The target is a bacterial DUF3574 domain-containing protein.

Target sequence: MPSIAKQYEIYLPILYNDGTEIETGKFDTIEQELVEQFGGVTAMQRQFPLKGMWKGERQTYLDKIVVFTVVDFRGSVGQDFFTHYKEELKQRFQQEEILITAHDLTVI

Starting nanobody, numbered sequentially along the chain: QVQLVESGGGLVQVGGSLRLSCVVSGSVSNILTLGWYRQAPGKRREMVADITRGGYTFYAGSVKGRFTISRDNAKKTSYLQMNNVKPEDTGVYYCRLFSSRSYWGQGTQVTVSS

Co-folded model of the target and the binder:
């Protein structure tokens, strides 16, 4: 029988709003926390879309981000954790919003 | 109810040493990260040091090599050993606990005098 799980993706900037570089140790701490909480984590750096609309102006820009990916086999416990973790990461990264997505998976 | 109680703050001479302690009491499980932040008057609260349950440590650049964080998981306690203190280390030091959300202590004053 296939297993049911949730995949969470956490999207984090690599720069603070003032353009200064976010300390790599902050990403390492997140990795350690997620490994401790879920048993594993995958991280990758990727670019955001090349074109977008901001404050009514059409812009083309590249933003580098880090995406942490976690697969959780524990139903609502993981969702509760990430609901609070979003607020924690907003503080750590000095962001008004942090994107965390959740996707249902069937594991073969 | 979770409480974090800092101790060990006070006056210390430039170049001296001070050891801060933070004891966690109350019902909290799965303590992932214990840490220390500080705030000087007129400045933002800044991270000083973090230590994860597995022992990974991360320090602010301004204190690296001078401060050491450690934790005793059995006693739910973190320690900040402050060596070779400088005037810019003056501020209120806050203990932080992260499990799924952050909990904060009320702070302890550290004042570095010449």
């Amino acid at each position: 029988m296939p297993s049911i799980a949730k995949q969470y993706e956490i999207y984090l900037p690599i720069l603070y709003n003032d353009g200064t570089e976010i300390e790599t140790g902050k990403f390492d701490t997140i990795e350690q926390e997620l490994v401790e909480q879920f048993g594993g984590v995958t991280a990758m750096q990727r670019q955001f879309p090349l074109k977008g609309m901001w404050k009514g102006e059409r812009q083309t820009y590249l933003d580098k981000i880090v995406v942490f990916t976690v697969v959780d086999f524990r139903g609502s416990v993981g969702q509760d954790f990430f609901t609070h973790y979003k607020e924690e990461l907003k503080q750590r990264f000095q962001q008004e919003e942090i994107l965390i997505t959740a996707h249902d998976l069937t594991v073969i | 109810q979770v409480q974090l109680v800092e101790s060990g703050g006070g006056l210390v001479q430039v170049g001296g040493s001070l050891r801060l302690s933070c004891v966690v009491s109350g019902s909290v499980s799965n303590i992932l990260t214990l840490g220390w932040y500080r705030q000087a008057p007129g400045k933002r609260r800044e991270m000083v040091a973090d230590i994860t349950r597995g022992g990974y440590t991360f320090y602010a650049g301004s204190v690296k090599g001078r401060f050491t964080i450690s934790r005793d998981n059995a006693k739910k306690t973190s320690y900040l050993q402050m060596n070779n203190v400088k005037p810019e280390d003056t501020g209120v030091y806050y203990c932080r606990l992260f499990s799924s959300r952050s909990y904060w202590g009320q702070g302890t004053q550290v004042t570095v005098s010449s």

Every structure and outcome here comes from computing and comparing predicted interfaces, and none is measured.

## Design 1: Phe58→Arg

Swapping Phe58 in the binder's CDR2 loop for arginine makes predicted binding much weaker than in the starting design, our first baseline. The phenyl ring rests against target Glu23, Gly25 and Lys26, whereas the variant has no reliable placement on the target. Arginine might seem a good partner for Glu23, but it probably gives up ring packing and brings positive charge near Lys26.

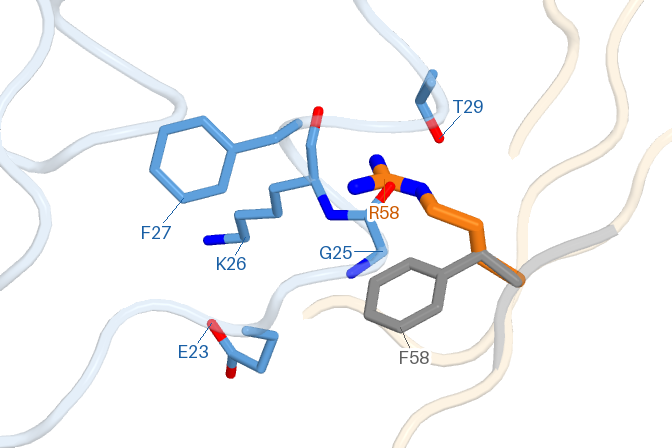
Phe58→Arg overlaid on the baseline pose, with the old side chain gray, the new one orange, and target residues including Glu23, Gly25 and Lys26 blue. Only one of the repeated predictions is pictured each time, with dashes for its possible hydrogen bonds; the discussion ignores those that don't recur across predictions.

## Design 2: Phe98→Trp

With Phe98→Trp in CDR3, the design ranks lower than the baseline. Binder Phe98 sits among target Glu33, Phe81, Tyr85 and Glu88, a helical surface that offers it aromatic partners. Tryptophan is also aromatic, but its larger ring may not fit there. That remains an inference, because the new complex is too uncertain to show contacts.

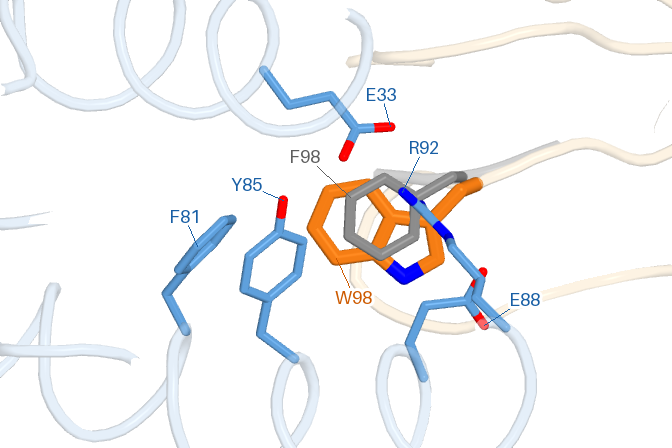
Phe98→Trp among target Glu33, Phe81, Tyr85, Glu88 and Arg92.

## Design 3: Tyr56→Glu and Phe58→Leu

The CDR2 pair Tyr56→Glu and Phe58→Leu is predicted to be very damaging. In the baseline, binder Tyr56 hydrogen-bonds to target Asp28 and lies against Asp28, Thr29 and Gln32, while Phe58 covers the neighboring patch. No dependable pose emerges without these rings. Glutamate could repel Asp28, and leucine offers less flat surface, but their effects cannot be separated.

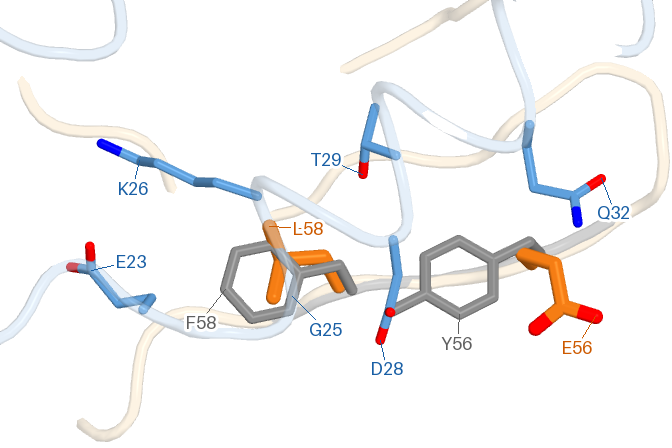
Tyr56→Glu and Phe58→Leu beside target Glu23, Gly25, Lys26, Asp28, Thr29 and Gln32.

## Design 4: Tyr56→Thr and Phe98→His

Combining Tyr56→Thr with Phe98→His gives weaker predicted binding. The shorter Thr56 reaches only target Gln32. His98 still meets target Tyr85 and Glu88 and adds a hydrogen bond to Arg92, but loses Glu33 and Phe81.

Elsewhere, binder Arg44 gains contacts with target Tyr16, Asp18 and Thr20, while binder Asn30, Arg53 and Phe58 lose their respective links to target Gln37, Glu36 and Glu23. The gains apparently fail to cover the losses, although neither swap can be blamed alone.

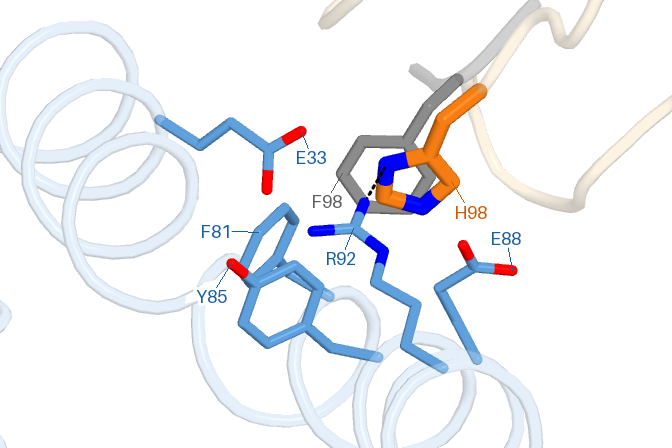
Phe98→His with target Glu33, Phe81, Tyr85, Glu88 and Arg92.

## Design 5: Thr33→Tyr

Thr33→Tyr, in CDR1, ranks far lower than the baseline. The binder's threonine places its hydroxyl within hydrogen-bonding reach of target Glu33, and the tyrosine variant cannot be positioned with confidence. Tyrosine has a hydroxyl too, but carries it at the end of a bulky ring, which would plausibly overshoot the partner and crowd the helix.

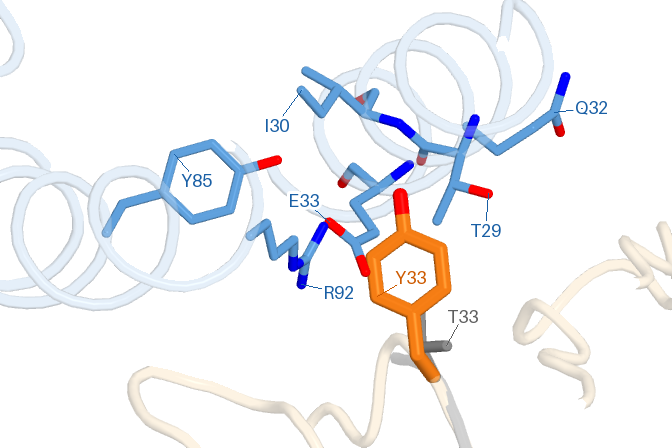
Thr33→Tyr overlaid on the baseline pose near target Thr29, Gln32, Glu33 and Tyr85.

## Design 6: Gly54→Leu

Predicted binding is stronger with Gly54→Leu in CDR2, and this design becomes the baseline. Glycine only grazes target Glu36, whereas leucine packs against it. Glutamate has a hydrocarbon stem beneath its charged tip, so a nonpolar neighbor can find useful surface there.

The pose also shifts. Binder Leu32 now meets target Gln37, and framework residues Tyr37 and Arg44 meet target Lys26 and Tyr16, respectively. Hydrogen bonds from binder Asn30 to target Gln37 and from binder Tyr56 to target Asp28 disappear, as does binder Arg53's salt bridge to Glu36. The benefit may therefore come from the overall seating as well as from leucine's own contact.

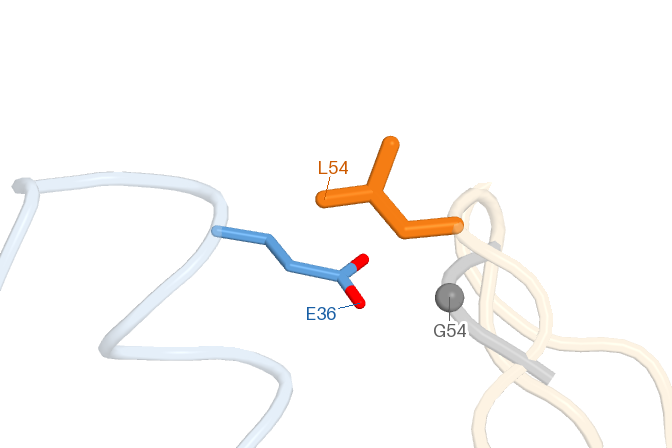
Gly54→Leu next to target Glu36.

## Design 7: Leu32→Lys and Ser102→Gly

Making Leu32→Lys in CDR1 together with Ser102→Gly in CDR3 is predicted to be highly damaging. Binder Leu32 leans on target Gln37, and Ser102 hydrogen-bonds to target Glu88 through both side chain and backbone. The variant's orientation is unresolved. Lysine puts a charge at a packing contact, while glycine removes a hydroxyl and may loosen the loop, so either could be responsible.

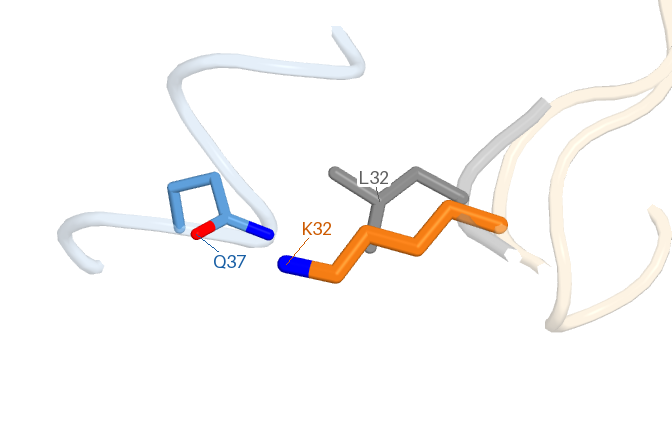
Leu32→Lys superimposed on the baseline pose beside target Gln37.

## Design 8: Asp50→Tyr

The CDR2 swap Asp50→Tyr leaves predicted binding much weaker. Binder Asp50 fits against target Thr29 and hydrogen-bonds to it, and with tyrosine there is no trustworthy arrangement of the chains. A short carboxylate is a good acceptor for a threonine hydroxyl, while a long aromatic side chain probably needs more room than this spot allows.

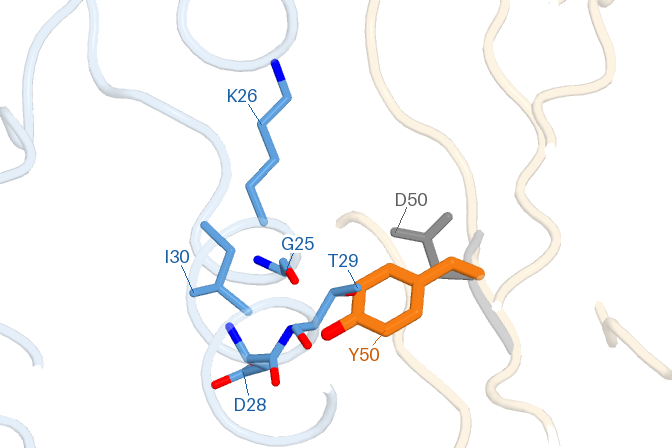
Asp50→Tyr laid onto the baseline pose near target Lys26, Asp28 and Thr29.

## Design 9: Phe98→Lys

A design carrying Phe98→Lys ranks far lower. In the current baseline, the binder's ring contacts target Glu33, Tyr85 and Glu88. Lysine could in principle pair with either glutamate, yet the prediction finds no convincing complex. This suggests that the site rewards a ring's shape and nonpolar surface more than a complementary charge.

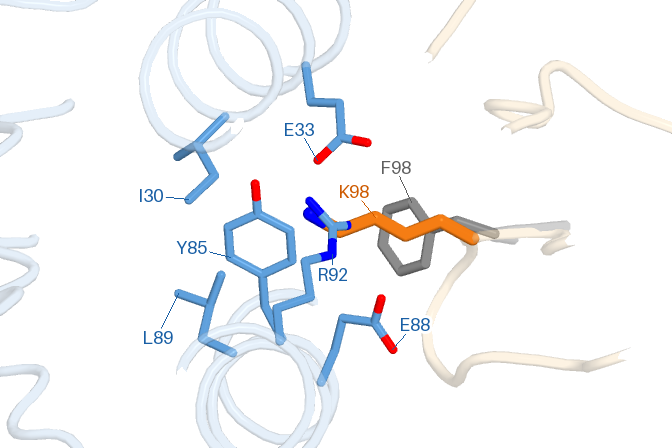
Phe98→Lys overlaid on the baseline pose among target Glu33, Tyr85, Glu88 and Arg92.

## Design 10: Leu54→Arg and Arg101→Pro

Predicted binding is far weaker when Leu54→Arg accompanies Arg101→Pro. Binder Leu54 rests on target Glu36, while Arg101 in CDR3 hardly reaches target Glu88. The new pose is too doubtful to show whether Arg54 forms a salt bridge. Lost leucine packing could explain the result, but so could proline, which restricts the backbone and can distort a loop even from a position with little contact.

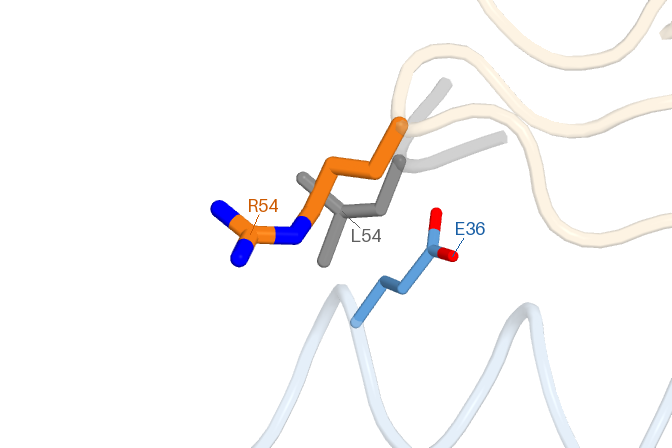
Leu54→Arg superimposed on the baseline pose at target Glu36.

## Design 11: Tyr59→Gly and Arg101→Tyr

Together, Tyr59→Gly in CDR2 and Arg101→Tyr in CDR3 are predicted to be advantageous, and both join Leu54 in the baseline. Binder position 59 only brushes target Gly25 before and after. Tyr101, however, packs against target His84, replacing arginine's marginal contact with Glu88.

The binder framework also gains hydrogen bonds, from the Arg45 backbone to target Gln94 and from Trp104 to target Gln91. Binder Phe98 trades target Glu33 for Phe81, and Ser102 loses its backbone bond to Glu88. Packing between the tyrosine and histidine rings is an appealing explanation, but glycine could help by letting CDR2 relax, so the credit belongs to the pair.

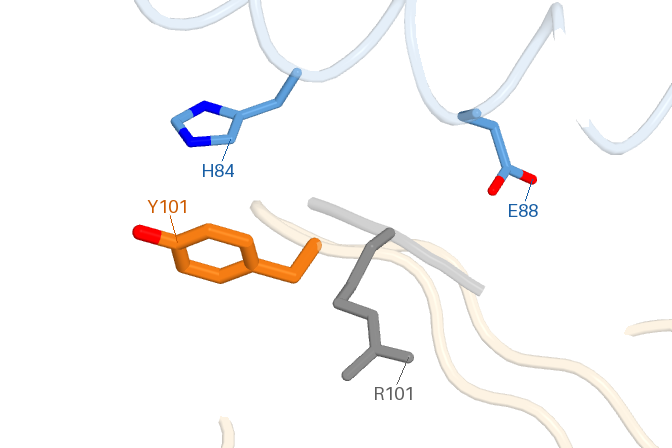
Arg101→Tyr with target His84 and Glu88.

## Design 12: Tyr56→His and Phe58→Gln

With Tyr56→His and Phe58→Gln, the design ranks far lower than the new baseline. By now, binder Tyr56 touches target Gln32, and Phe58 has moved from its starting patch to lie along target Asp28, Thr29 and Gln32. The variant has no well-defined placement. Its smaller, more polar side chains may cover this helix poorly, even though the target residues are themselves polar.

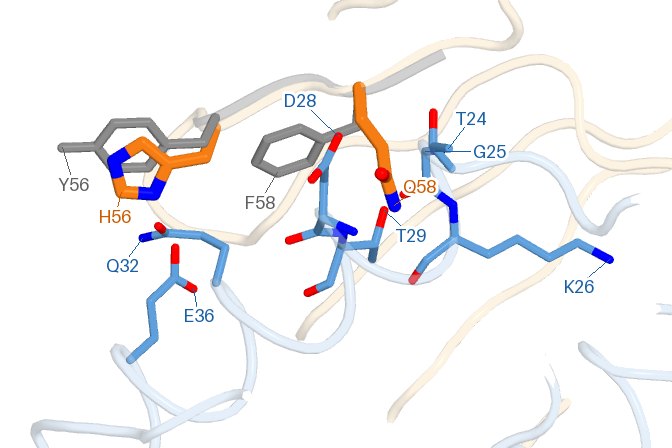
Tyr56→His and Phe58→Gln laid onto the baseline pose near target Asp28, Thr29 and Gln32.

## Design 13: Phe98→Pro

Phe98→Pro is predicted to be severely damaging. The binder's phenylalanine nestles against target Phe81, Tyr85 and Glu88, and no credible pose remains after the swap. Proline probably cannot reach as far and may also bend CDR3. As a single swap, it joins tryptophan and lysine in falling short of phenylalanine here.

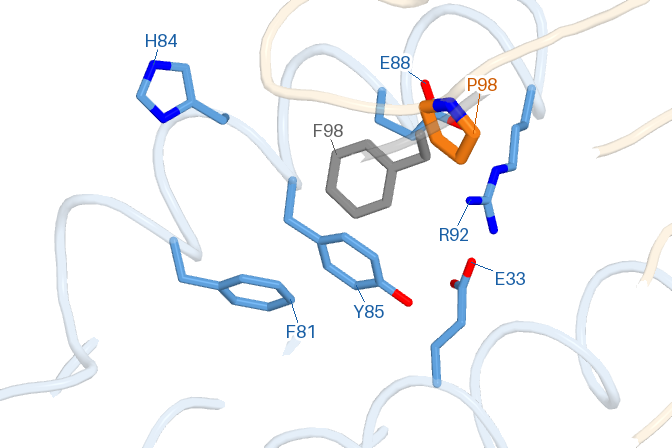
Phe98→Pro overlaid on the baseline pose among target Phe81, His84, Tyr85 and Glu88.

## Design 14: Phe58→Tyr and Ser100→Lys

Pairing Phe58→Tyr with Ser100→Lys makes predicted binding much weaker. Binder Phe58 lies on target Asp28, Thr29 and Gln32, while Ser100 in CDR3 just skims target His84. The variant's contacts are too uncertain to read. An added hydroxyl might be hard to accommodate against the helix, or the long, charged lysine might disturb CDR3, but the old contacts do not settle which.

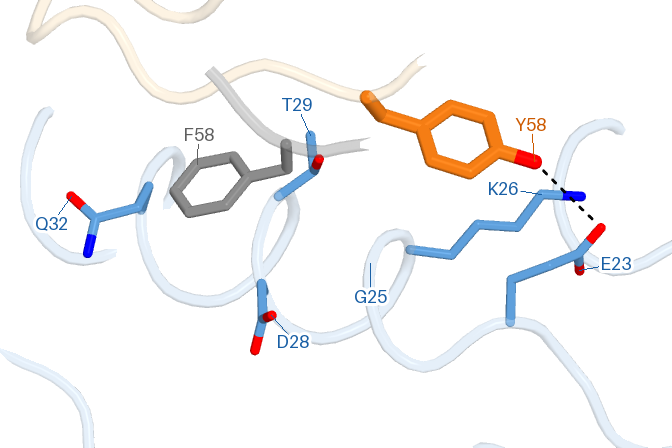
Phe58→Tyr beside target residues including Asp28, Thr29 and Gln32.

## Design 15: Gly59→Leu and Arg96→Val

The combination of Gly59→Leu and Arg96→Val ranks far lower. Binder Gly59 scarcely meets target Gly25, but Arg96 in CDR3 forms a salt bridge with target Glu88, despite lying near the target's positive Arg92. The variant cannot be placed reliably. Valine would remove both the attraction and the repulsion, and the lost attraction may matter more, though leucine could also contribute.

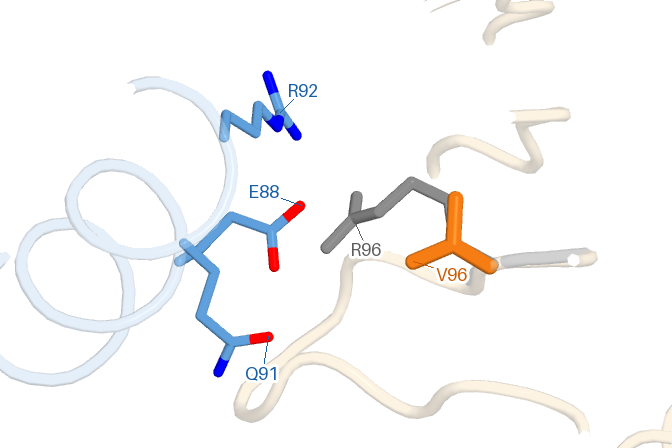
Arg96→Val superimposed on the baseline pose with target Glu88, Gln91 and Arg92.

## Design 16: Ser102→Asn

On its own, Ser102→Asn is predicted to be very damaging. The binder's serine hydrogen-bonds to target Glu88, and with asparagine the geometry of the complex becomes uncertain. An amide can donate a hydrogen bond too, but it is longer and wider than a hydroxyl. The position seems to need a donor of a particular size and reach.

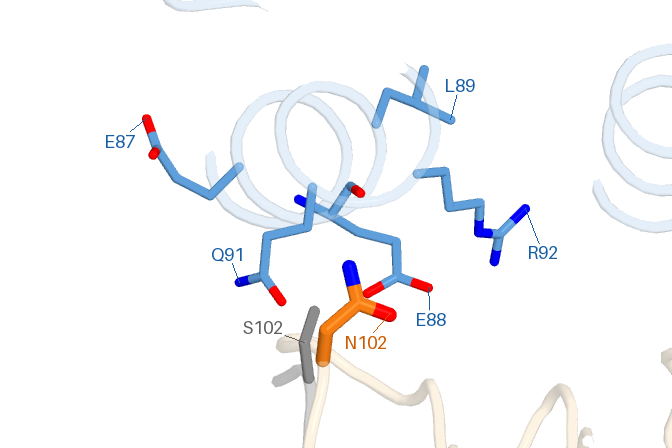
Ser102→Asn laid onto the baseline pose near target Glu88, Gln91 and Arg92.

## Design 17: Gly59→Tyr and Ser102→Thr

Predicted binding is weaker with Gly59→Tyr and Ser102→Thr, so neither is kept. The restored binder Tyr59 makes only glancing contact with target Gly25, as glycine does. Thr102 preserves the hydrogen bond to target Glu88 and adds packing against it. These contacts do not explain the decline, and either swap could be its source.

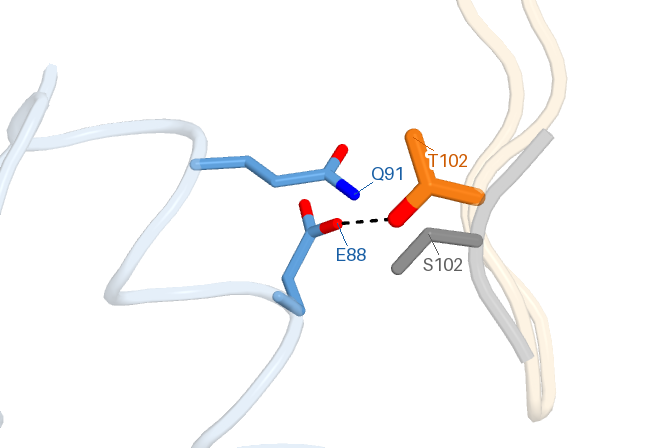
Ser102→Thr beside target Glu88 and Gln91.

## The final design

Design 11 is the best overall, ranking far higher than the start and having a confidently predicted interface. It carries Gly54→Leu, Tyr59→Gly and Arg101→Tyr.

Final sequence: QVQLVESGGGLVQVGGSLRLSCVVSGSVSNILTLGWYRQAPGKRREMVADITRLGYTFGAGSVKGRFTISRDNAKKTSYLQMNNVKPEDTGVYYCRLFSSYSYWGQGTQVTVSS

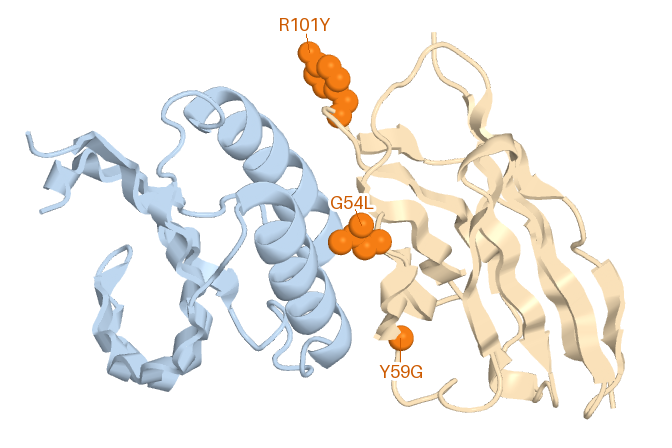
The whole final complex, with the target pale blue, the binder pale orange, and side chains that differ from the start as orange spheres.

## What this target wants from a binder

Along the target's helical surface from Phe81 to Arg92, the predictions favor aromatic packing alongside well-placed partners for Glu88. Binder Phe98 outranks the single replacements tried, Arg96 supplies a salt bridge, and Ser102 provides a compact hydrogen-bond donor. Tyr101 covers target His84, although its benefit is seen only together with Gly59.

Along the target helix from Gly25 to Gln37, they favor short polar side chains at binder positions 33 and 50, the existing rings at 56 and 58, and leucine at 54 against target Glu36. The evidence for Tyr56, like that for Arg96, comes only from paired swaps. Binder framework residues Tyr37, Arg44, Arg45, Met47 and Trp104 extend the modelled interface, but no swap tests them.

The predictions disfavor bulky rings at binder positions 33 and 50, positive charges in place of Phe58 or Phe98, tryptophan or proline at 98, and asparagine at 102. Although this face of the target is rich in acidic residues, every design that introduces lysine or arginine ranks far lower, some with a second swap alongside. The favored designs keep the closely fitted side chains and add packing where the binder has little contact.